The target is an archaeal molybdenum cofactor biosynthesis protein of the MogA/MoaB family.

Target sequence: MSFYAIVTSDTLYNLFREGKEVKEDNGEKIRSIVEAEGHLFKGRSIVPNDASTIKQEIKRVVEDVGPDVIITTGGTGLSDRDVTIEAVEELFEKRIPGFGELLRFLSYGEIGSAAMLTRATAGVYKKTAIFSIPGSPHAVELALRRLILPEARHIVAHVRG

Starting binder: SAIEFVLTDRRSGNRYLVTIRALDDRRRRVRARLLGDPDARPVYLHFERDGRTWWPIRPSAPRDDARDLNDLYDALTRRVKVELRAQ

Predicted structure:
Amino acid sequence: MSFYAIVTSDTLYNLFREGKEVKEDNGEKIRSIVEAEGHLFKGRSIVPNDASTIKQEIKRVVEDVGPDVIITTGGTGLSDRDVTIEAVEELFEKRIPGFGELLRFLSYGEIGSAAMLTRATAGVYKKTAIFSIPGSPHAVELALRRLILPEARHIVAHVRG
Amino acid sequence: SAIEFVLTDRRSGNRYLVTIRALDDRRRRVRARLLGDPDARPVYLHFERDGRTWWPIRPSAPRDDARDLNDLYDALTRRVKVELRAQ
């Protein structure tokens, strides 16, 4: 299956726009994990914390790249700048509420009640499965290794149906 | 180890001086400078190696420039992949 990563970060966006070196980001971690499991990585984009920019980039990726799965990372906190969950949910034709529920359940086993603050969502947009997860490297590993990759073929089969 | 070439955007006729610089074994930085406009800011695009291929790391285009910048990104991606494969 093919994957595309969208990283939400004002800091990384400005660094990449200015041509500055960035040694590692969650997009590289996503690539490494999905390739190690035998999947294709189609590329990655960096977006600022802006709802319309996030939605526009998802639409472009679906239309121009056509991956089976889009993973967004970052912008899921509770500040005014954290707009990813709200932005991507405006696009969803169908929601996958169990993803966020299970991610919080797995997080609860590690950090207890603090998992209440873990925001994540998943859904379907134009036959593309979209998963939006926190920006921490640990959240990326947890979501991909425990939830997304084990179920990836089943999810895509249901989406393309 | 730097690669330089001129890219002409067919749609606009704009010509860009493109430079590819190695950041490490898996990453390249691409800089495109519009020829003929000394005040134009360079456009940057990074590439990461994925097995045998190179994939762009794309900062999303600002809404006012989205079509034109995305077209430039696509043209750069096609040409840079050719240049990096020839290495």
């Amino acid at each position: 299956m093919s994957f595309y990563a969208i990283v939400t970060s004002d800091t990384l966006y400005n660094l990449f726009r200015e041509g500055k070196e960035v040694k590692e980001d969650n997009g590289e971690k996503i690539r490494s994990i999905v390739e190690a499991e035998g999947h294709l990585f189609k590329g990655r984009s960096i977006v600022p914390n802006d709802a319309s920019t996030i939605k526009q980039e998802i639409k472009r990726v679906v239309e121009d790249v056509g991956p089976d799965v889009i993973i967004t990372t970052g912008g899921t906190g509770l500040s005014d700048r954290d707009v990813t969950i709200e932005a991507v949910e405006e696009l969803f034709e169908k929601r996958i509420p169990g993803f966020g529920e299970l991610l919080r359940f797995l997080s609860y086993g590690e950090i207890g009640s603090a998992a209440m603050l873990t925001r994540a969502t998943a859904g379907v947009y134009k036959k593309t499965a979209i998963f939006s997860i926190p920006g921490s490297p640990h959240a990326v590993e947890l979501a991909l290794r425990r939830l997304i990759l084990p179920e990836a073929r089943h999810i895509v089969a249901h989406v393309r149906g | 180890s730097a690669i330089e070439f001129v890219l002409t955007d067919r749609r606009s006729g704009n010509r860009y001086l493109v430079t590819i610089r190695a950041l490490d074994d898996r990453r390249r930085r691409v800089r495109a400078r519009l020829l003929g406009d000394p005040d134009a800011r360079p456009v940057y695009l990074h590439f990461e190696r994925d097995g045998r291929t190179w994939w762009p790391i794309r900062p999303s285009a600002p809404r006012d420039d989205a079509r034109d910048l995305n077209d430039l990104y696509d043209a750069l991606t096609r040409r840079v992949k050719v240049e990096l494969r020839a290495q």

All structures here are computer models, and every effect on binding is predicted from them rather than measured.

Problem: What does A66→D, in the binder's first helix, do to the starting design, our first reference?

Solution: It is predicted to weaken binding greatly. A66 only grazes target Q56, and with aspartate the model finds no reliable placement for the binder. So slight a contact does not explain the loss.

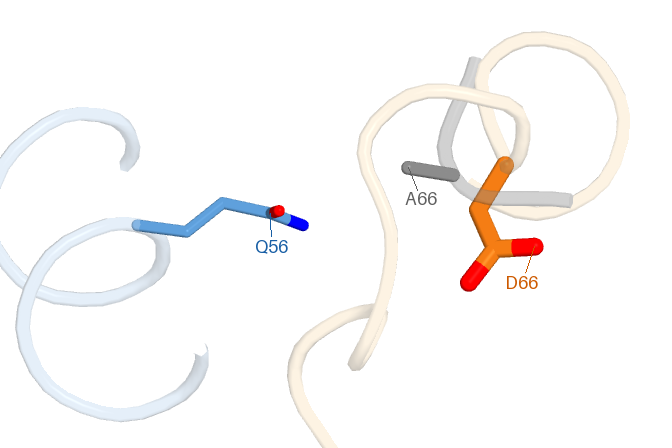
A66→D is overlaid on the reference pose near target Q56, with the old side chain gray, the new one orange and target residues blue. Throughout, dashed lines are the polar contacts of just the one model drawn; the text counts only contacts that most of the models share.

Problem: How does the binder fare with H46→E in strand 4 and P56→A in strand 5?

Solution: It is far less likely to bind, by the model. H46 rests against target F16 and G19, while P56 skims target G43 and R44. The variant has no dependable pose, and the two effects cannot be separated here.

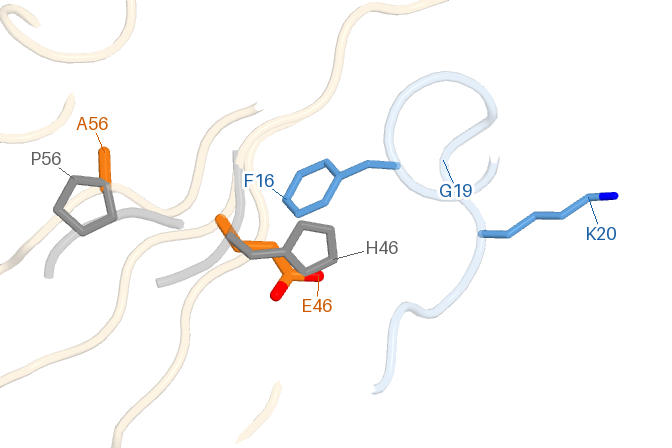
H46→E and P56→A, with target F16, G19 and K20.

Problem: What follows from R58→M in strand 5?

Solution: Predicted binding is much weaker. The backbone of binder R58 hydrogen-bonds to those of target R44 and I46, and the residue lies against target R60 despite their shared charge. Methionine removes that charge, yet leaves the complex uncertain.

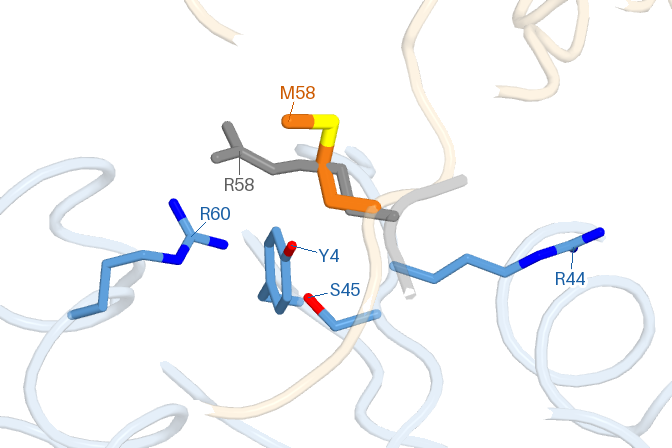
R58→M on the reference pose, beside target R44 and R60.

Problem: How does the hydrophobic helix mutation A66→L compare?

Solution: The model makes binding far less likely and gives no firm pose. Leucine and aspartate both do poorly, so this position near target Q56 may need a small residue.

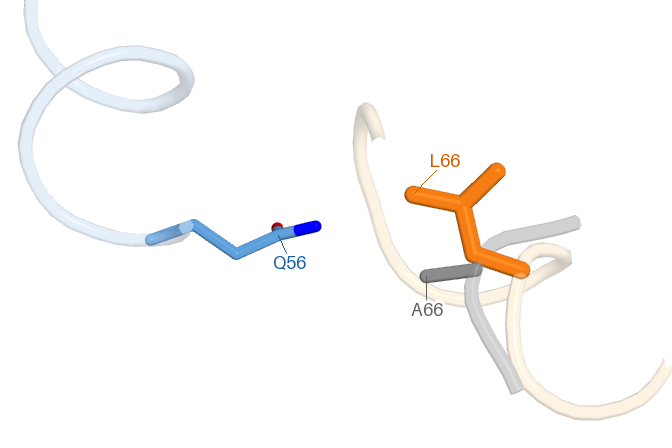
A66→L on the reference pose, near target Q56.

Problem: What happens when Y44→F removes a hydroxyl from strand 4?

Solution: Binding is predicted to weaken. Either ring sits against target E18 and G19, and binder W55 even gains contact with target F41, so the contacts leave the decline unexplained.

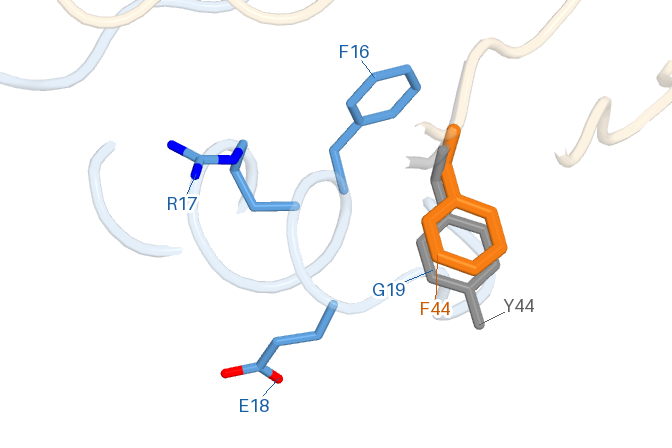
Y44→F, with target F16, R17, E18 and G19.

Problem: What comes of pairing E48→W in strand 4 with P59→A in strand 5?

Solution: The pair is predicted to weaken binding sharply, with no trustworthy pose. Binder E48 forms salt bridges with target R31 and R44, and P59 nestles against target Y13, F16 and R17. Tryptophan lacks the charge and alanine the ring, and either loss could matter.

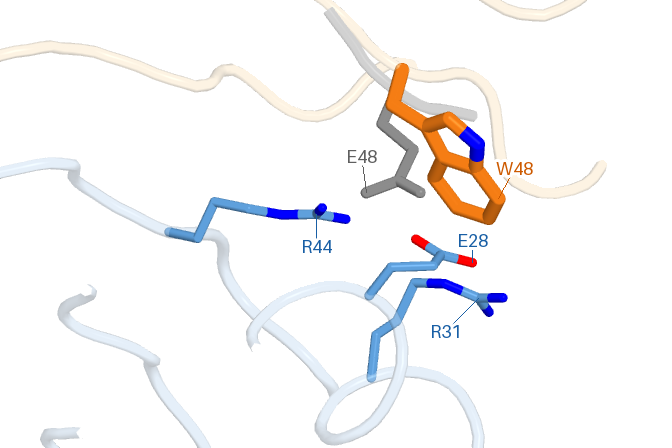
E48→W, with target E28, R31 and R44.

Problem: What does H46→E do alone?

Solution: The variant is less likely to bind, by the model. Glutamate still meets target F16 but loses target G19. Binder I57 also loses target I46, although binder R29 gains a hydrogen bond to the target K20 backbone. A ring probably suits this patch better than a carboxylate.

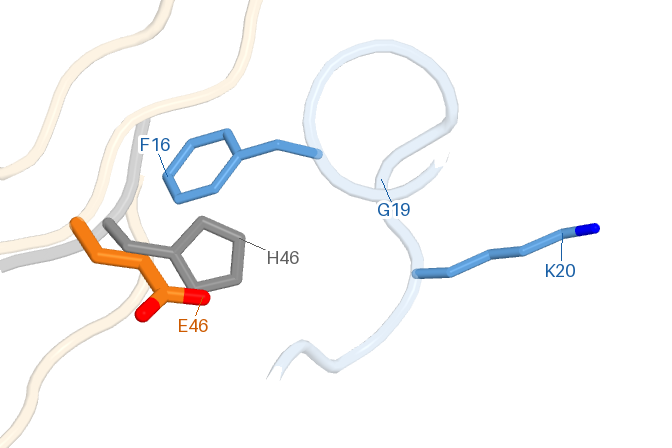
H46→E, with target F16, G19 and K20.

Problem: How does the polar, uncharged replacement R58→Q fare?

Solution: Predicted binding falls steeply, and the binder cannot be placed with confidence. Like methionine, glutamine removes the charge beside target R60, suggesting that arginine contributes something that outweighs the repulsion.

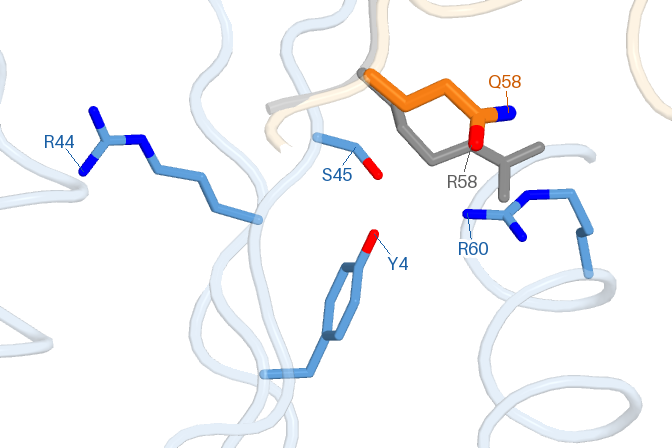
R58→Q on the reference pose, beside target R44 and R60.

Problem: What is the effect of R27→K in strand 3 with S60→K in the loop after strand 5?

Solution: Binding becomes far less likely in the model, which yields no reliable complex. Binder R27 hydrogen-bonds to the target V22 backbone, and the binder S60 backbone bonds to target Y13 and I46. Either lysine might disturb these links.

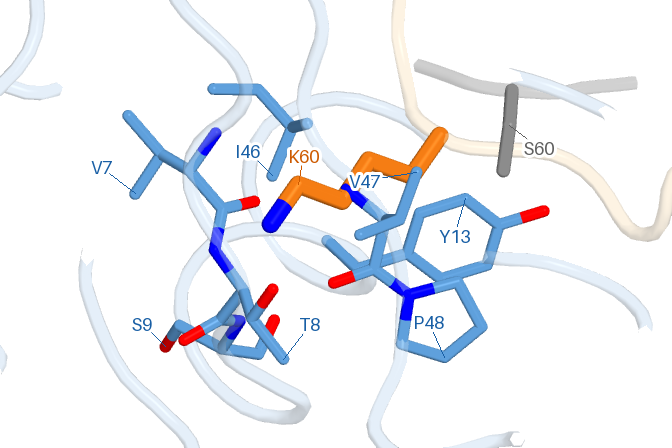
S60→K on the reference pose, among target Y13, I46, V47 and P48.

Problem: What about R27→V by itself?

Solution: It is predicted to weaken binding greatly, leaving the pose unresolved. Valine removes a positive charge near target R44, but its short, nonpolar side chain may be ill suited to this polar region.

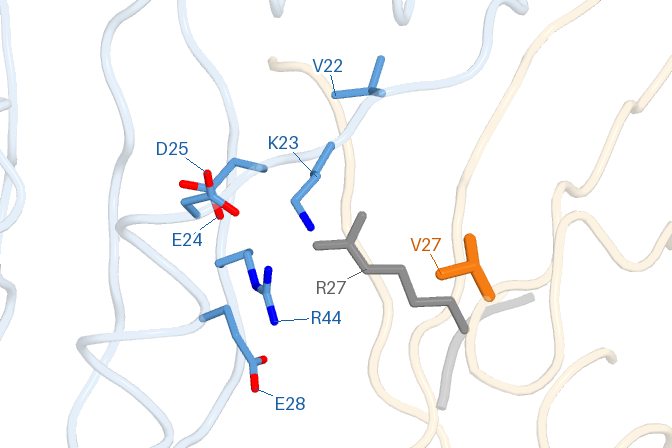
R27→V, with target V22, E28 and R44.

Problem: How do R27→H and R29→L, both in strand 3, act together?

Solution: They are predicted to strengthen binding, and this variant becomes the reference. H27 gives up the bond to target V22, avoids the like charge of target R44 and just brushes target E28. L29 stays against target G19 without arginine's hydrogen bond, while binder H46 gains one to the target K20 backbone. This comparison cannot divide the credit.

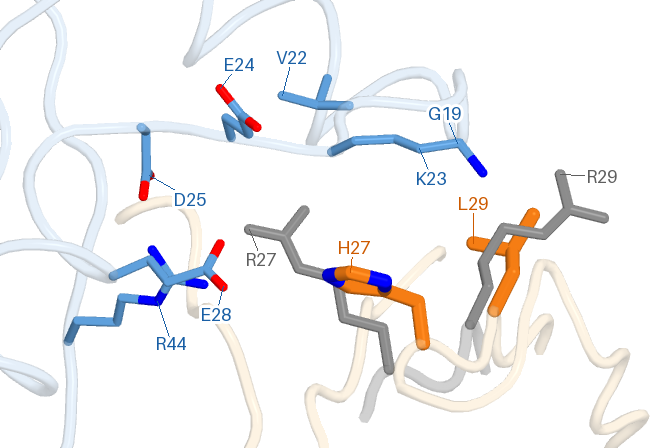
R27→H and R29→L, with target G19, V22, E28 and R44.

Problem: What does reversing a loop charge with R63→D do?

Solution: By the model, binding is much less likely and its geometry uncertain. Binder R63 has only glancing contact with target S52 and Q56, too little to account for the drop.

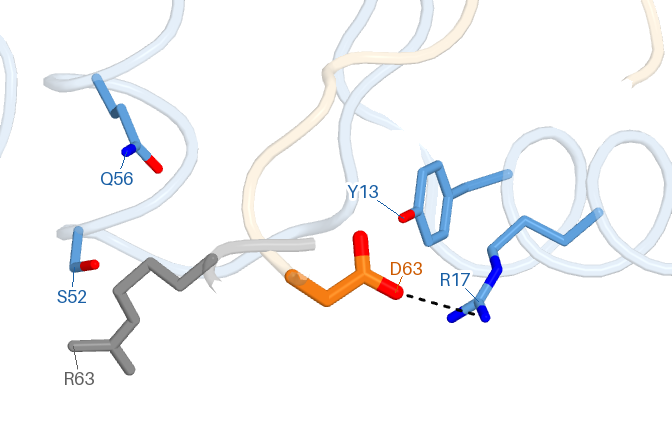
R63→D, with target Y13, R17, S52 and Q56.

Problem: How does D50→S in strand 4 compare with the reference?

Solution: The variant is more likely to bind, by the model, and becomes the reference, keeping H27 and L29. Binder D50 has a salt bridge with target R31 but sits near the negative target E35. Serine gives up the bridge and hydrogen-bonds to E35, plausibly turning repulsion into attraction. Binder W55 also gains a bond to the target F41 backbone and contact with target G43.

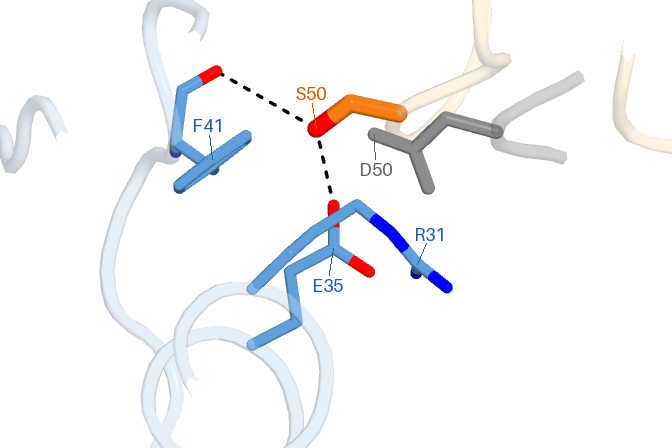
D50→S, with target R31, E35 and F41.

Problem: With S50 in place, what does R63→D do?

Solution: It is predicted to weaken binding. The faint contact with target S52 disappears, and neighbouring contacts shift: binder P59, S60 and P62 lose links to target F16, Y13 and R17 respectively. New contacts with target T53 and E57 apparently do not compensate.

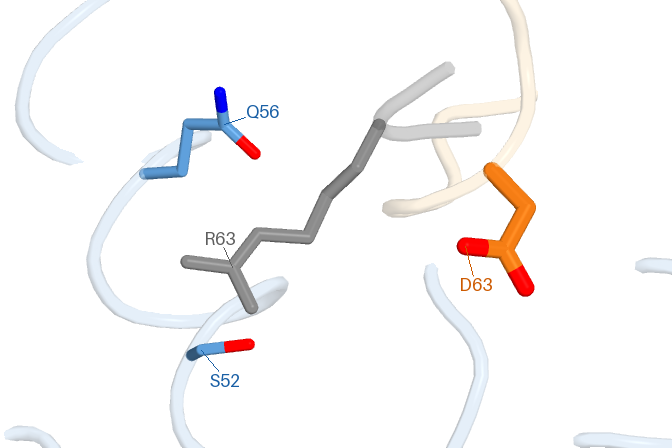
R63→D, with target S52 and Q56.

Problem: What happens with the loop mutation S60→P?

Solution: Predicted binding weakens greatly. Proline keeps the bond to target Y13 and touches target V47 and E57, but the backbone bond to target I46 is lost, probably because proline has no amide hydrogen. Binder H46 also loses target G19 and K20, and binder E48 stops packing against target R31.

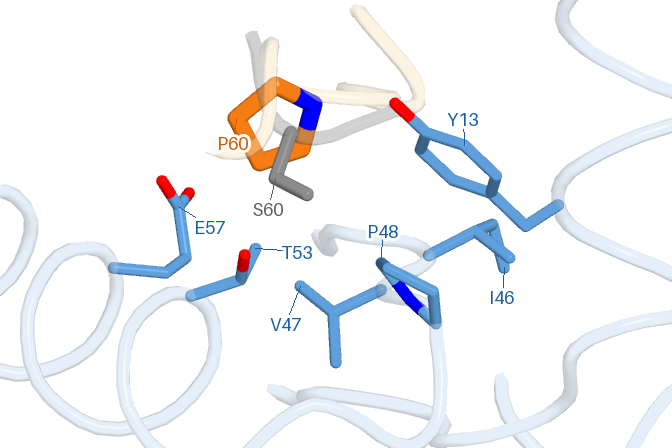
S60→P, with target Y13, I46, V47 and E57.

Problem: What results from L23→Y in strand 2 combined with R58→M?

Solution: This variant is far less likely to bind, by the model. Y23 stays against target E21 and adds a bond to the target V22 backbone. M58 keeps its backbone bond to target I46 but loses target R44 and R60, and binder H46 and E48 shed contacts too. Given its effect alone, R58→M is the likelier cause.

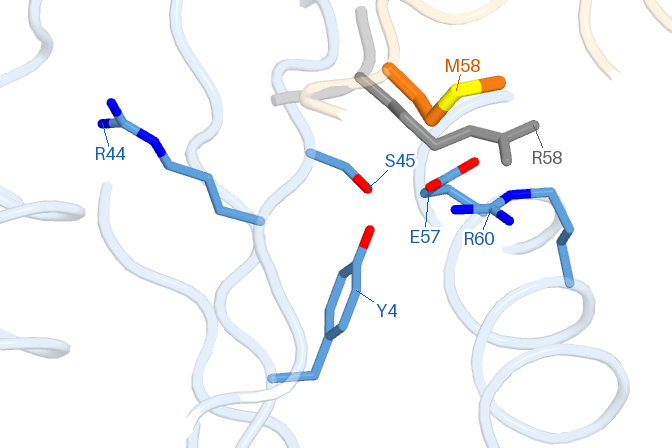
R58→M, with target R44, S45, E57 and R60.

Problem: How does H46→E fare alongside W55→R in strand 5?

Solution: A large loss of binding is predicted, with no credible pose. Binder H46 and W55 hydrogen-bond to the target backbone at K20 and F41 respectively, and W55 covers target K42 and G43. Both rings give way to charged groups, so the share due to W55→R is unknown.

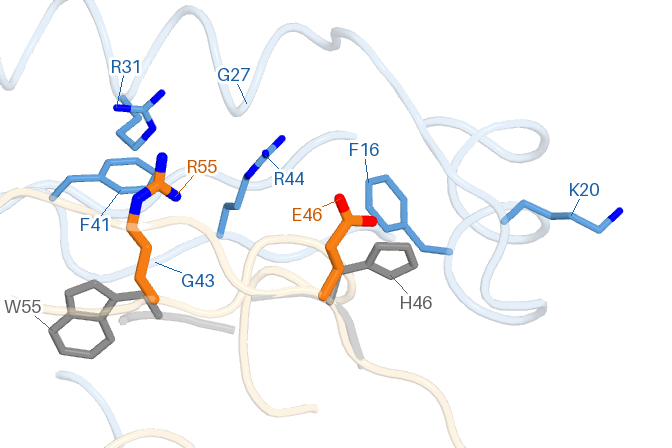
H46→E and W55→R on the reference pose, with target F16, K20, F41 and G43.

Problem: What does restoring arginine with H27→R do?

Solution: Predicted binding is about unchanged, and the reference keeps H27. Arginine bonds to the target V22 backbone and forms a salt bridge with target E28, perhaps offset by repulsion from target R44. The tie hints that R29→L drives the gain of the strand 3 pair, though it is never tested alone.

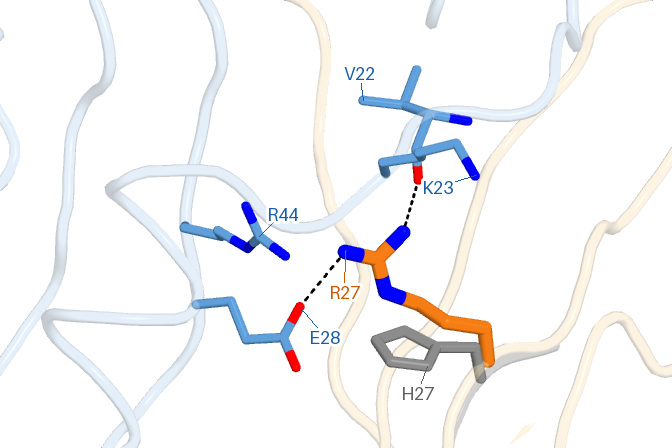
H27→R, with target V22, K23, E28 and R44.

The best design carries R27→H, R29→L and D50→S, and is far more likely to bind than the start, by the model.

Final binder: SAIEFVLTDRRSGNRYLVTIRALDDRHRLVRARLLGDPDARPVYLHFERSGRTWWPIRPSAPRDDARDLNDLYDALTRRVKVELRAQ

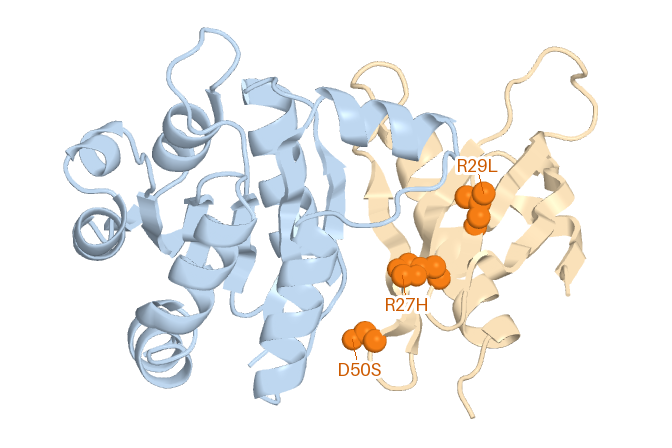
The final complex, with the target pale blue, the binder pale orange and the side chains that differ from the start as orange spheres.

The predictions favor a binder whose backbone, at R58 and S60, pairs with the target strand at R44 and I46. Around that pairing, they favor nonpolar I57 and P59 against target F16, the rings of binder Y44 and H46 near target G19, and W55 over target K42 and G43. An acidic binder E48 meets target R31 and R44, while a neutral hydrogen-bonding residue at binder position 50 suits target E35. Leucine appears to suit binder position 29, with either histidine or arginine at 27.

In the binder, the predictions argue against replacing R58 merely to remove a like charge, and against proline at 60, valine at 27, phenylalanine at 44, acidic residues at 46 or 63, and larger side chains at 66.